Design review of a nanobody against a Clostridium DUF3783 domain-containing protein

Target sequence: MLLQNNKAILSYSLNDEEKNNISEILNYNCKVVEQSMGKMKIKDILNGLKLEVINSHIPKEKVILFNNFEDEELKKTINLIKSVIQPAPIFAIVTETSIDWTFEHLLEHLIEEREWYRNHSR

Starting nanobody (VHH) sequence: EVQLVESGGGLVQPGGSLRLSCAASGFTFSGAFMSWVRQAPGKGLEWVATIRLSSSRTDYVDSVQGRFTISRDNAKKSLYLQMNSLRAEDTAVYYCAREPSLLLDGGPTKEKRGQGTLVTVSS

This is the structural model for those sequences.
């Protein structure tokens, strides 16, 4: 199984230059989520499935998702990515809960969390 | 420290109802997405429902849609799951969970779960 003990990074809505810069600085090729994959569950995307492509109108917000990273490595990896992408994309983790969500649902969750933070700062 | 304490589980016949409660402390409850997850005997964890920062946005796994209702009371720092039309396949330990902050700007937070409460649906 592709997820067993395996770290993974998903990227969404990055341009080709951004994807190449991340791949170089991390020495790792992110799994790319396309806008048409919005109805796919996160676990299926992590397993490398690209079953039926469904048109989706999800926002083109830049997102980087981390799976199975330890806290210290996560911090270091985020700092490396920030050094080659400005402005910084949304950084998030996959959880035991969110791994069963669709990408569309996860993306909506991220946007709402950011909006709440802006309105309730601190 | 973060604490989540579930209650309300028990034995119920198919078609019956239960209401689960979760008392939270040690964090800003109103700023956290909350969820219920469950683990059936011999199975992995399954996400059941999430309630967003306002009570108007809720999401459910397909198998419980229309039967379960997640709700929260931010003043009481409490999360609830109303379970109706229960089926044998709903038998599981149900956990209250604080979702991690998905935005990592303020530092990473991990998912936190309570000890769980057992729901048994049997004739």
């Amino acid at each position: 199984m592709l997820l067993q003990n395996n770290k993974a990074i998903l990227s969404y809505s990055l341009n080709d230059e951004e994807k190449n810069n991340i791949s170089e600085i991390l020495n790792y090729n992110c799994k790319v989520v396309e806008q048409s994959m919005g109805k796919m569950k996160i676990k299926d995307i992590l397993n490398g499935l690209k079953l039926e492509v469904i048109n989706s109108h999800i926002p083109k917000e830049k997102v980087i998702l981390f799976n199975n990273f330890e806290d210290e490595e996560l911090k270091k990896t985020i700092n490396l990515i920030k050094s080659v992408i400005q402005p910084a994309p949304i950084f998030a983790i996959v959880t035991e809960t969110s791994i069963d969500w669709t990408f569309e649902h996860l993306l909506e969750h991220l946007i709402e969390e950011r909006e709440w933070y802006r309105n309730h700062s601190r | 420290e973060v604490q989540l304490v579930e209650s309300g589980g028990g034995l119920v016949q198919p078609g019956g109802s239960l209401r689960l409660s979760c008392a939270a402390s040690g964090f800003t409850f109103s700023g956290a997405f909350m969820s219920w997850v469950r683990q059936a005997p011999g199975k992995g964890l399954e996400w059941v429902a999430t309630i967003r920062l306002s009570s108007s946005r809720t999401d459910y796994v397909d198998s419980v849609q229309g039967r379960f209702t997640i709700s929260r009371d931010n003043a009481k720092k409490s999360l609830y799951l109303q379970m109706n039309s229960l089926r044998a396949e709903d038998t599981a330990v149900y956990y209250c969970a604080r979702e991690p902050s998905l935005l990592l700007d303020g530092g990473p937070t991990k998912e936190k779960r309570g000890q769980g409460t057992l729901v048994t649906v049997s004739s």

The target was a DUF3783 domain-containing protein from Clostridium, or possibly one domain of it. The site included a hydrophobic strand from I90 to I93, the helical residues L74 and I78, and a largely helical stretch from T95 to R122 that mixed charged, aromatic and aliphatic side chains. Numbering is sequential along each chain and follows no antibody scheme.

All structures and binding effects described here were computed, and none was measured. Each round applied substitutions to the parent sequence, meaning the best design up to that point.

Round 1 made P108D in the binder's CDR3. The starting nanobody could not be placed reliably on the target, so the proline had no assignable partners. The predicted call was that the substitution did essentially nothing to binding. Placement stayed uncertain with aspartate, and the parent sequence was kept.

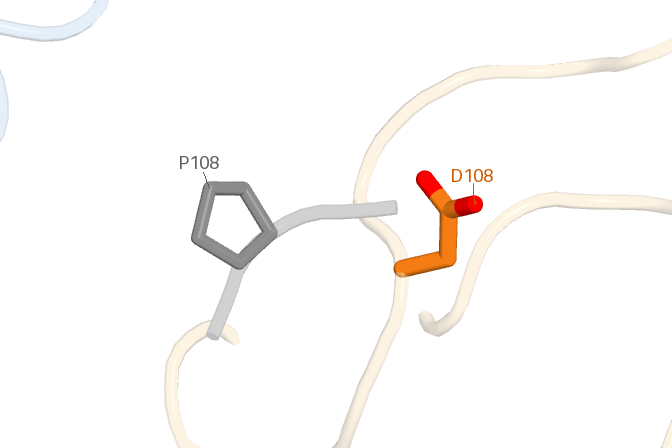
Binder substitution P108D, with the old side chain gray and the new one orange; target residues, blue in the close-ups, are too distant to appear here. Dashes in these pictures mark polar contacts in a single prediction; only those that persist from model to model count as bonds in the text.

Round 2 combined G31L/S35R in CDR1 with L103F in CDR3, all at positions without known contacts. Predicted affinity declined from that of the parent sequence. The variant also lacked a dependable binding mode, so contacts could not explain the loss, and the three larger side chains were dropped.

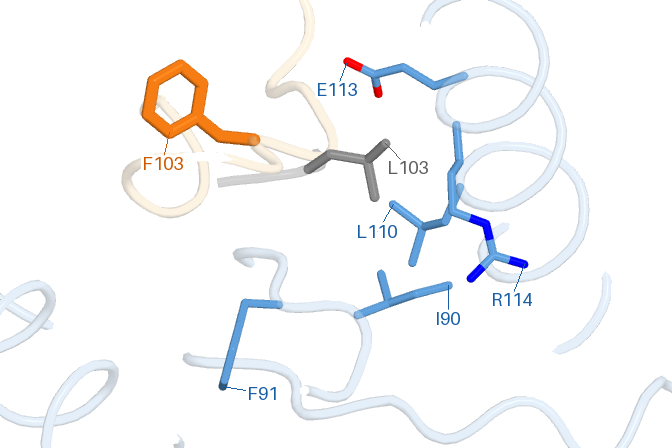
Binder substitution L103F with target I90, F91, L110, E113 and R114.

Round 3 tried L103W alone, replacing the same unplaced leucine with a bulky indole. Computed against the parent sequence, the outcome was about flat for binding. The extra aromatic surface did not settle the nanobody on the target, and leucine stayed.

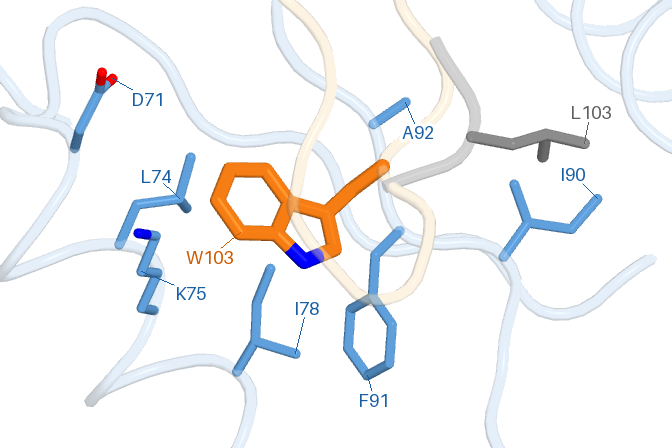
Binder substitution L103W with target residues including L74, I78, I90 and F91.

Round 4 paired F33Y in CDR1 with L104P in CDR3, where neither original residue had defined partners. The pair was flagged in prediction as probably looser than the parent sequence and was set aside. Proline removes a backbone NH and tyrosine adds a hydroxyl, but without a trustworthy complex neither change could be tied to the decline.

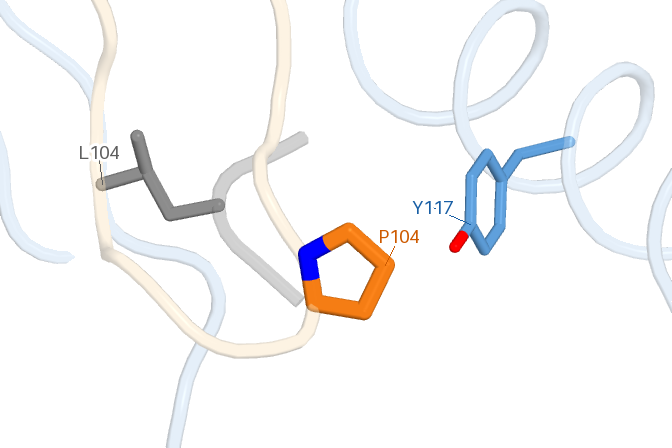
Binder substitution L104P with target Y117.

Round 5 made D105E, lengthening a CDR3 acid whose surroundings were still undefined. The predicted call was enhanced binding, and the variant became the parent sequence. A credible complex now emerged, with binder E105 lying against target Y117 and forming a backbone hydrogen bond to it. The extra methylene may have helped the residue reach the ring, although this hardly explained why the whole nanobody settled.

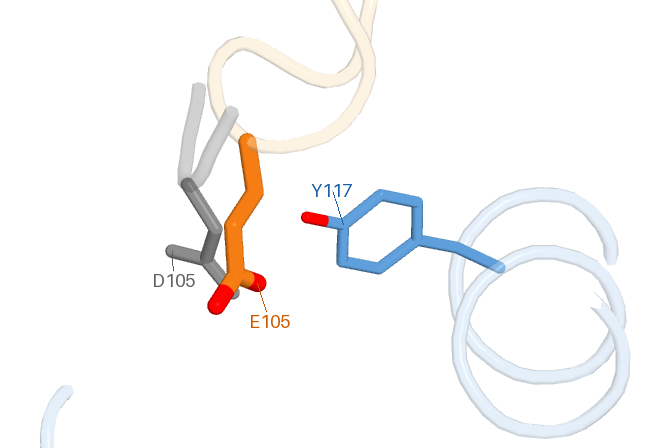
Binder substitution D105E with target Y117.

Round 6 introduced G31N/L104V/G106Y. Binder G31 and G106 had only grazed target W116 and Y117, respectively. Binder L104 had sat among target F66, L74, F91, A92 and I93, its backbone hydrogen-bonded to that of F91. Predicted affinity improved over the parent sequence, and all three substitutions were carried forward.

Binder N31 rested on target W116 and hydrogen-bonded to Y117, which binder Y106 also covered. Binder V104 kept the backbone bond and fitted against target L74, I78, F91 and A92. Nearby, binder L103 gained target L110, while binder L102 lost target L106. Giving the two glycine positions side chains beside the target's aromatic rings plausibly helped, but no substitution was isolated.

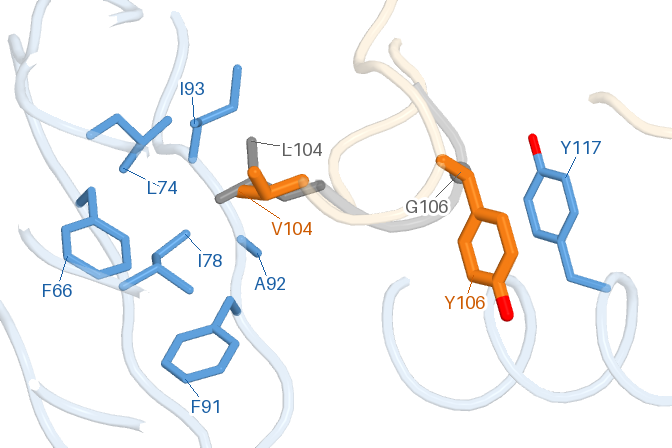
Binder substitutions L104V/G106Y with target F66, L74, I78, F91, A92, I93 and Y117.

Round 7 made P108F at a binder proline that now leaned on target I93. Computed against the parent sequence, the outcome was strongly negative for binding, and proline was retained. The variant no longer had a reliable placement. In this sequence, the loop may have depended on proline's rigidity or been unable to accommodate the larger ring.

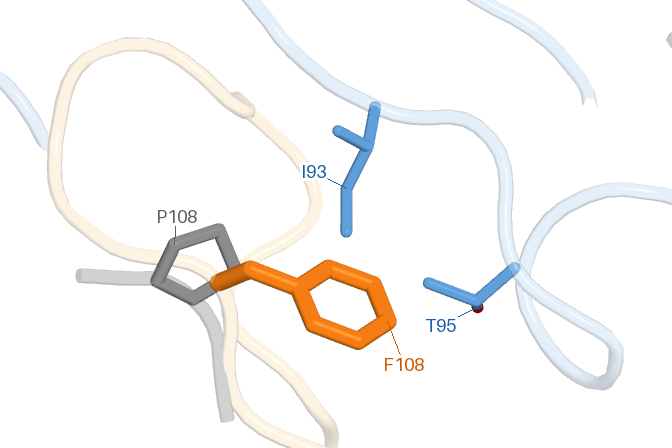
Binder substitution P108F with target I93 and T95.

Round 8 tried S54D/P108F. Binder S54, in CDR2, had no persistent partner, while P108 touched target I93. The pair was flagged in prediction as probably far looser than the parent sequence and was discarded. The complex again became uncertain, so the added acid evidently did not offset P108F.

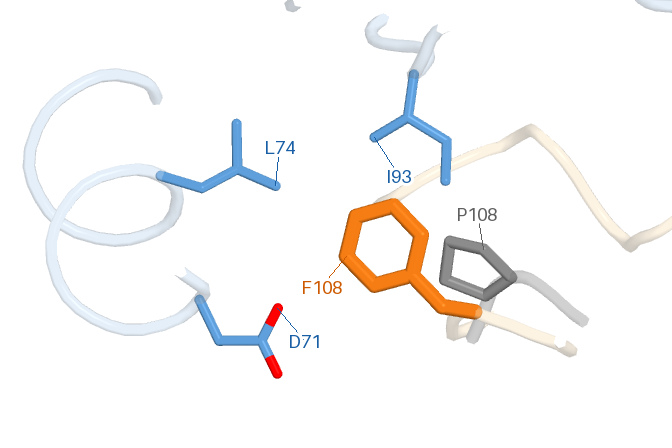
Binder substitution P108F with target D71, L74 and I93.

Round 9 made E111Y in CDR3, replacing a glutamate that hydrogen-bonded to target T97. The predicted call was reduced binding, so glutamate stayed. The tyrosine contacted and hydrogen-bonded to target E96, and binder E99 took over the bond to T97. However, binder F33 lost its contact with target E112, binder R52 its salt bridge to target E108, and binder L103 its backbone hydrogen bond to target E113. These losses along the helix probably outweighed the local gains.

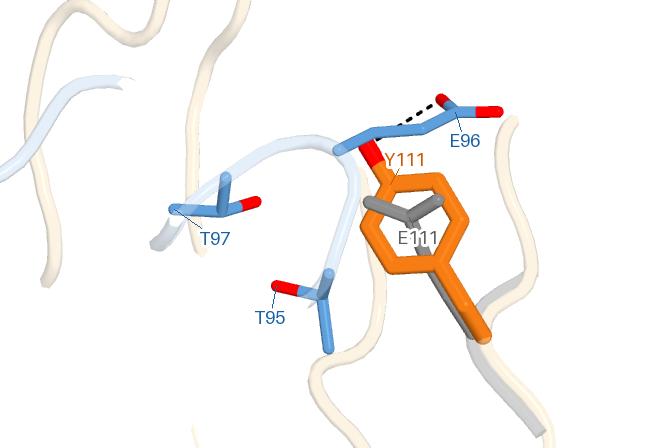
Binder substitution E111Y with target T95, E96 and T97.

Round 10 made E99Y at a CDR3 residue that lightly brushed target W101, H105 and H109. Predicted affinity fell steeply from that of the parent sequence, which was kept. No dependable binding mode remained. The space beside those rings may have been too tight for tyrosine, since light contact need not mean spare room.

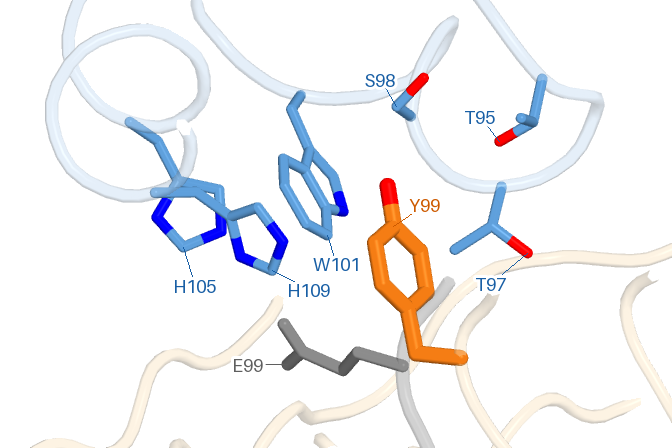
Binder substitution E99Y with target T95, T97, S98, W101, H105 and H109.

Round 11 introduced S101G/E105G/Y106G in CDR3. Binder S101 had hydrogen-bonded to target E113, binder E105 no longer had a steady partner, and binder Y106 lay against target Y117. Computed against the parent sequence, the outcome was strongly negative for binding, and the set was rejected. The nanobody lost its defined position, perhaps because the glycines both removed side-chain contacts and made the loop more costly to order.

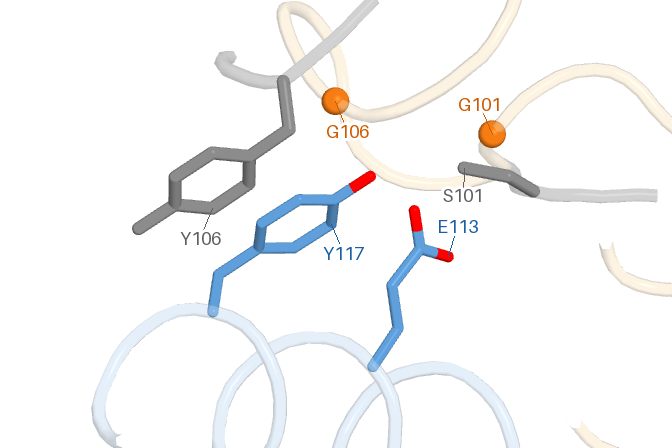
Binder substitutions S101G/Y106G with target E113 and Y117.

Round 12 made L103Y. The binder leucine had nestled against target L110, E113 and R114, with a backbone hydrogen bond to E113. The substitution was flagged in prediction as probably looser than the parent sequence and was not kept. Tyrosine preserved that bond, still touched target L110 and R114, and reached I90, but gave up the packing against E113. A flat ring with a polar tip seemed to fit this spot less well than branched leucine.

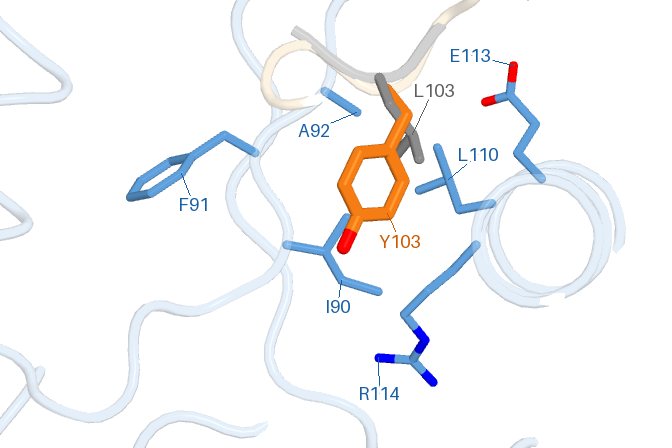
Binder substitution L103Y with target I90, F91, A92, L110, E113 and R114.

Round 13 combined L103N/P108F, replacing that same leucine and the proline beside target I93. The predicted call was greatly reduced binding, and the parent sequence stood. The variant could not be positioned with confidence. Asparagine may have been too short and polar for target L110, but P108F alone had already disrupted this parent, so the cost of L103N remained unknown.

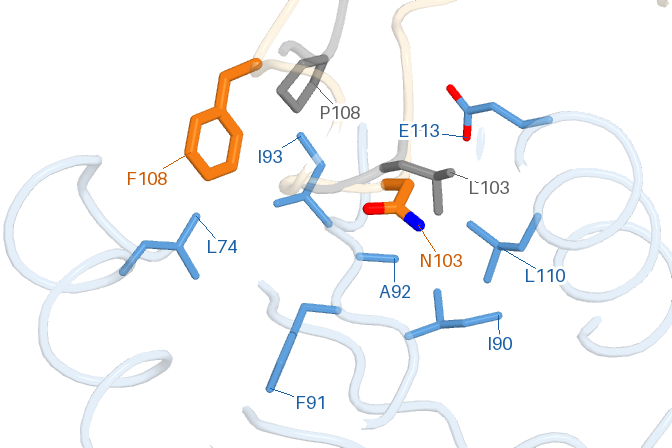
Binder substitutions L103N/P108F with target residues including I90, I93, L110 and E113.

Round 14 tried S101D/Y106F, changing the binder serine bonded to target E113 and the tyrosine resting on target Y117. Predicted affinity improved, and the variant became the parent sequence. Binder D101 lay against target E113 and hydrogen-bonded to Y117, binder F106 kept the contact with that ring, and framework W47 gained target H105. Placing two acids together is normally unfavorable, so the new interactions may have outweighed some repulsion. The substitutions' individual contributions were not separated.

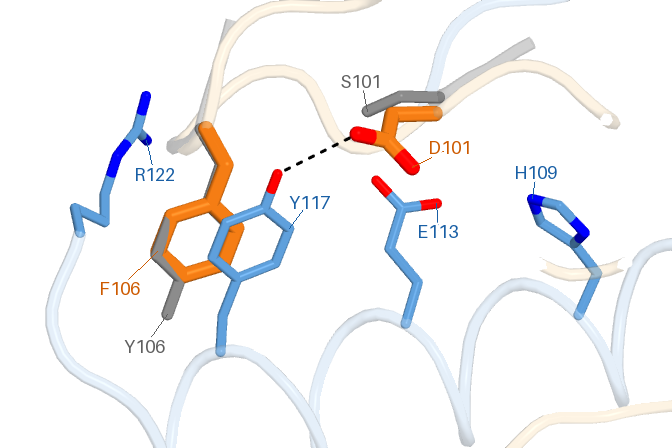
Binder substitutions S101D/Y106F with target H109, E113, Y117 and R122.

Round 15 made N31D/F106Y at binder residues touching target W116 and Y117, respectively. Computed against the parent sequence, the outcome was positive for binding, and both were carried forward. Each new residue kept its predecessor's partner, so the contacts did not explain the gain. With tyrosine restored, the new parent differed from the round 6 design only by N31D/S101D.

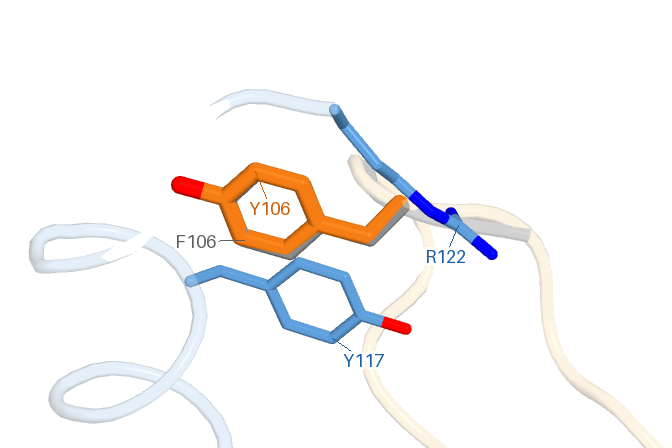
Binder substitution F106Y with target Y117 and R122.

Round 16 introduced D31G/L53P/Y106G. Binder D31 had rested on target W116 and binder Y106 on target Y117, while L53 in CDR2 skimmed target E112 and W116. The set was flagged in prediction as probably far looser than the parent sequence and was dropped. No reliable complex remained. Uncovering the target's aromatic pair was a plausible cause, although proline could also have distorted CDR2.

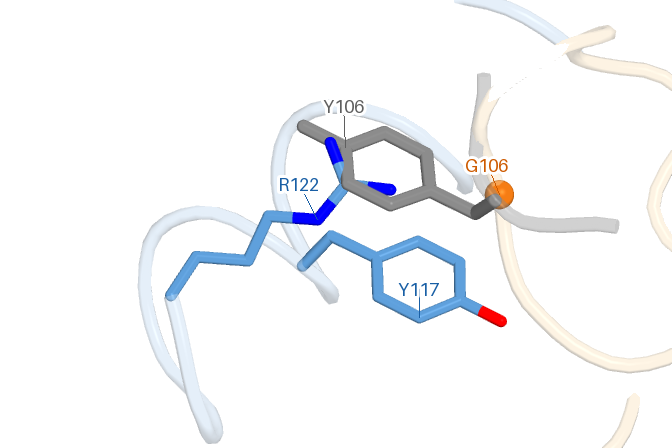
Binder substitution Y106G with target Y117 and R122.

Round 17 applied P108F to the current parent sequence, in which the proline still touched target I93. The predicted call was enhanced binding, and the substitution was adopted. Binder F108 lay against target Y117 and R122 instead of I93. Binder F33 gained target E113, and framework W47 gained target T97 and D100. In exchange, binder T50 and R52 lost hydrogen bonds to target H105, and binder R57 lost a salt bridge to target E112.

The same substitution had been strongly unfavorable in round 7, whose parent lacked only N31D/S101D. One or both aspartates may have held the binder in an arrangement that let phenylalanine reach its new partners.

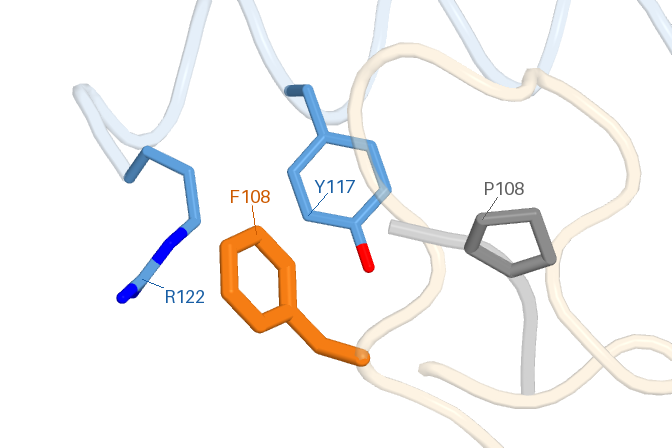
Binder substitution P108F with target Y117 and R122.

Round 18 tried F33K/L102E. Binder F33 had covered target H109, E112 and E113. Binder L102 had sat against target W101, H109 and L110, with backbone hydrogen bonds to I93 and E113. Predicted affinity declined sharply from that of the parent sequence, and neither substitution was kept.

The nanobody shifted, and its K33 found no lasting partner. Binder E102 kept the backbone bond to target I93 and hydrogen-bonded to target T95, S98 and H109. Binder R52, P100 and V104 picked up contacts, but binder D31 left target W116 and binder W47 left target D100. The new polar bonds probably could not repay the burial of a charge and the loss of the aromatic ring.

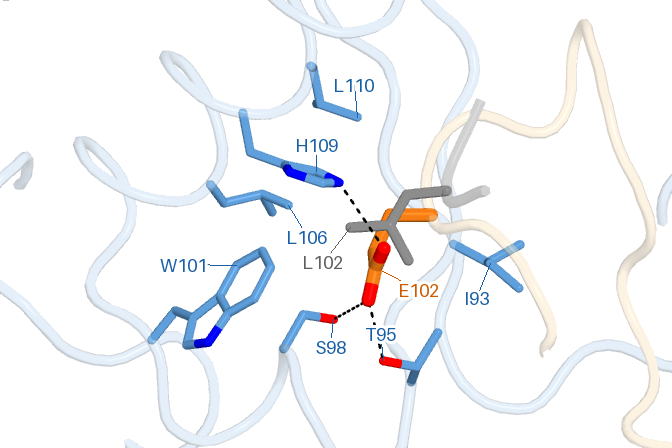
Binder substitution L102E with target I93, T95, S98, W101, L106, H109 and L110.

The best design overall came from round 17 and carried G31D/S101D/L104V/D105E/G106Y/P108F relative to the start. It was predicted to bind far better than the starting nanobody, with a confidently modelled interface.

Final sequence: EVQLVESGGGLVQPGGSLRLSCAASGFTFSDAFMSWVRQAPGKGLEWVATIRLSSSRTDYVDSVQGRFTISRDNAKKSLYLQMNSLRAEDTAVYYCAREPDLLVEYGFTKEKRGQGTLVTVSS

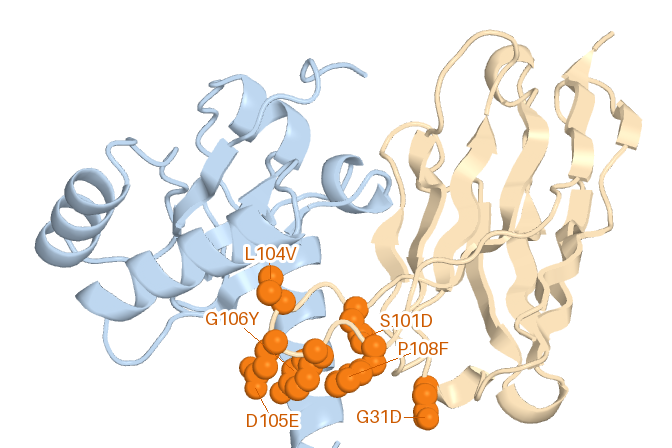
The whole final complex, with the target pale blue, the binder pale orange and the side chains that differ from the start shown as orange spheres.

The predictions favored a binder whose CDR3 paired with the target's strand, through backbone hydrogen bonds from binder L102 to target I93 and from binder V104 to target F91. Aliphatic side chains suited this core: leucine at 102 against target W101, H109 and L110, leucine at 103 against target L110, E113 and R114, and valine at 104 toward target L74 and I78.

They also favored covering target W116, Y117 and R122, using aspartate at binder positions 31 and 101 and aromatic rings at 106 and 108. Phenylalanine at 108 helped only in the parent that carried both aspartates. Glutamate at binder position 105 first produced a defined complex, although it made no steady contact in the end. Along the helix, binder F33 supplied a ring against target H109, E112 and E113, and binder R52 and R57 supplied positive charge for target E108, while framework W47 covered target T97, D100, W101 and H105. Those arginines and the framework tryptophan were never varied, so their value rested on modelled contacts alone.

The predictions disfavored tyrosine at binder positions 99, 103 and 111, the combinations that put glycine at 106 and other contact positions, and the pair of charges at 33 and 102. New hydrogen bonds were a poor guide when packing was lost elsewhere, and a substitution disfavored in one parent could be favored once the surrounding loops had changed.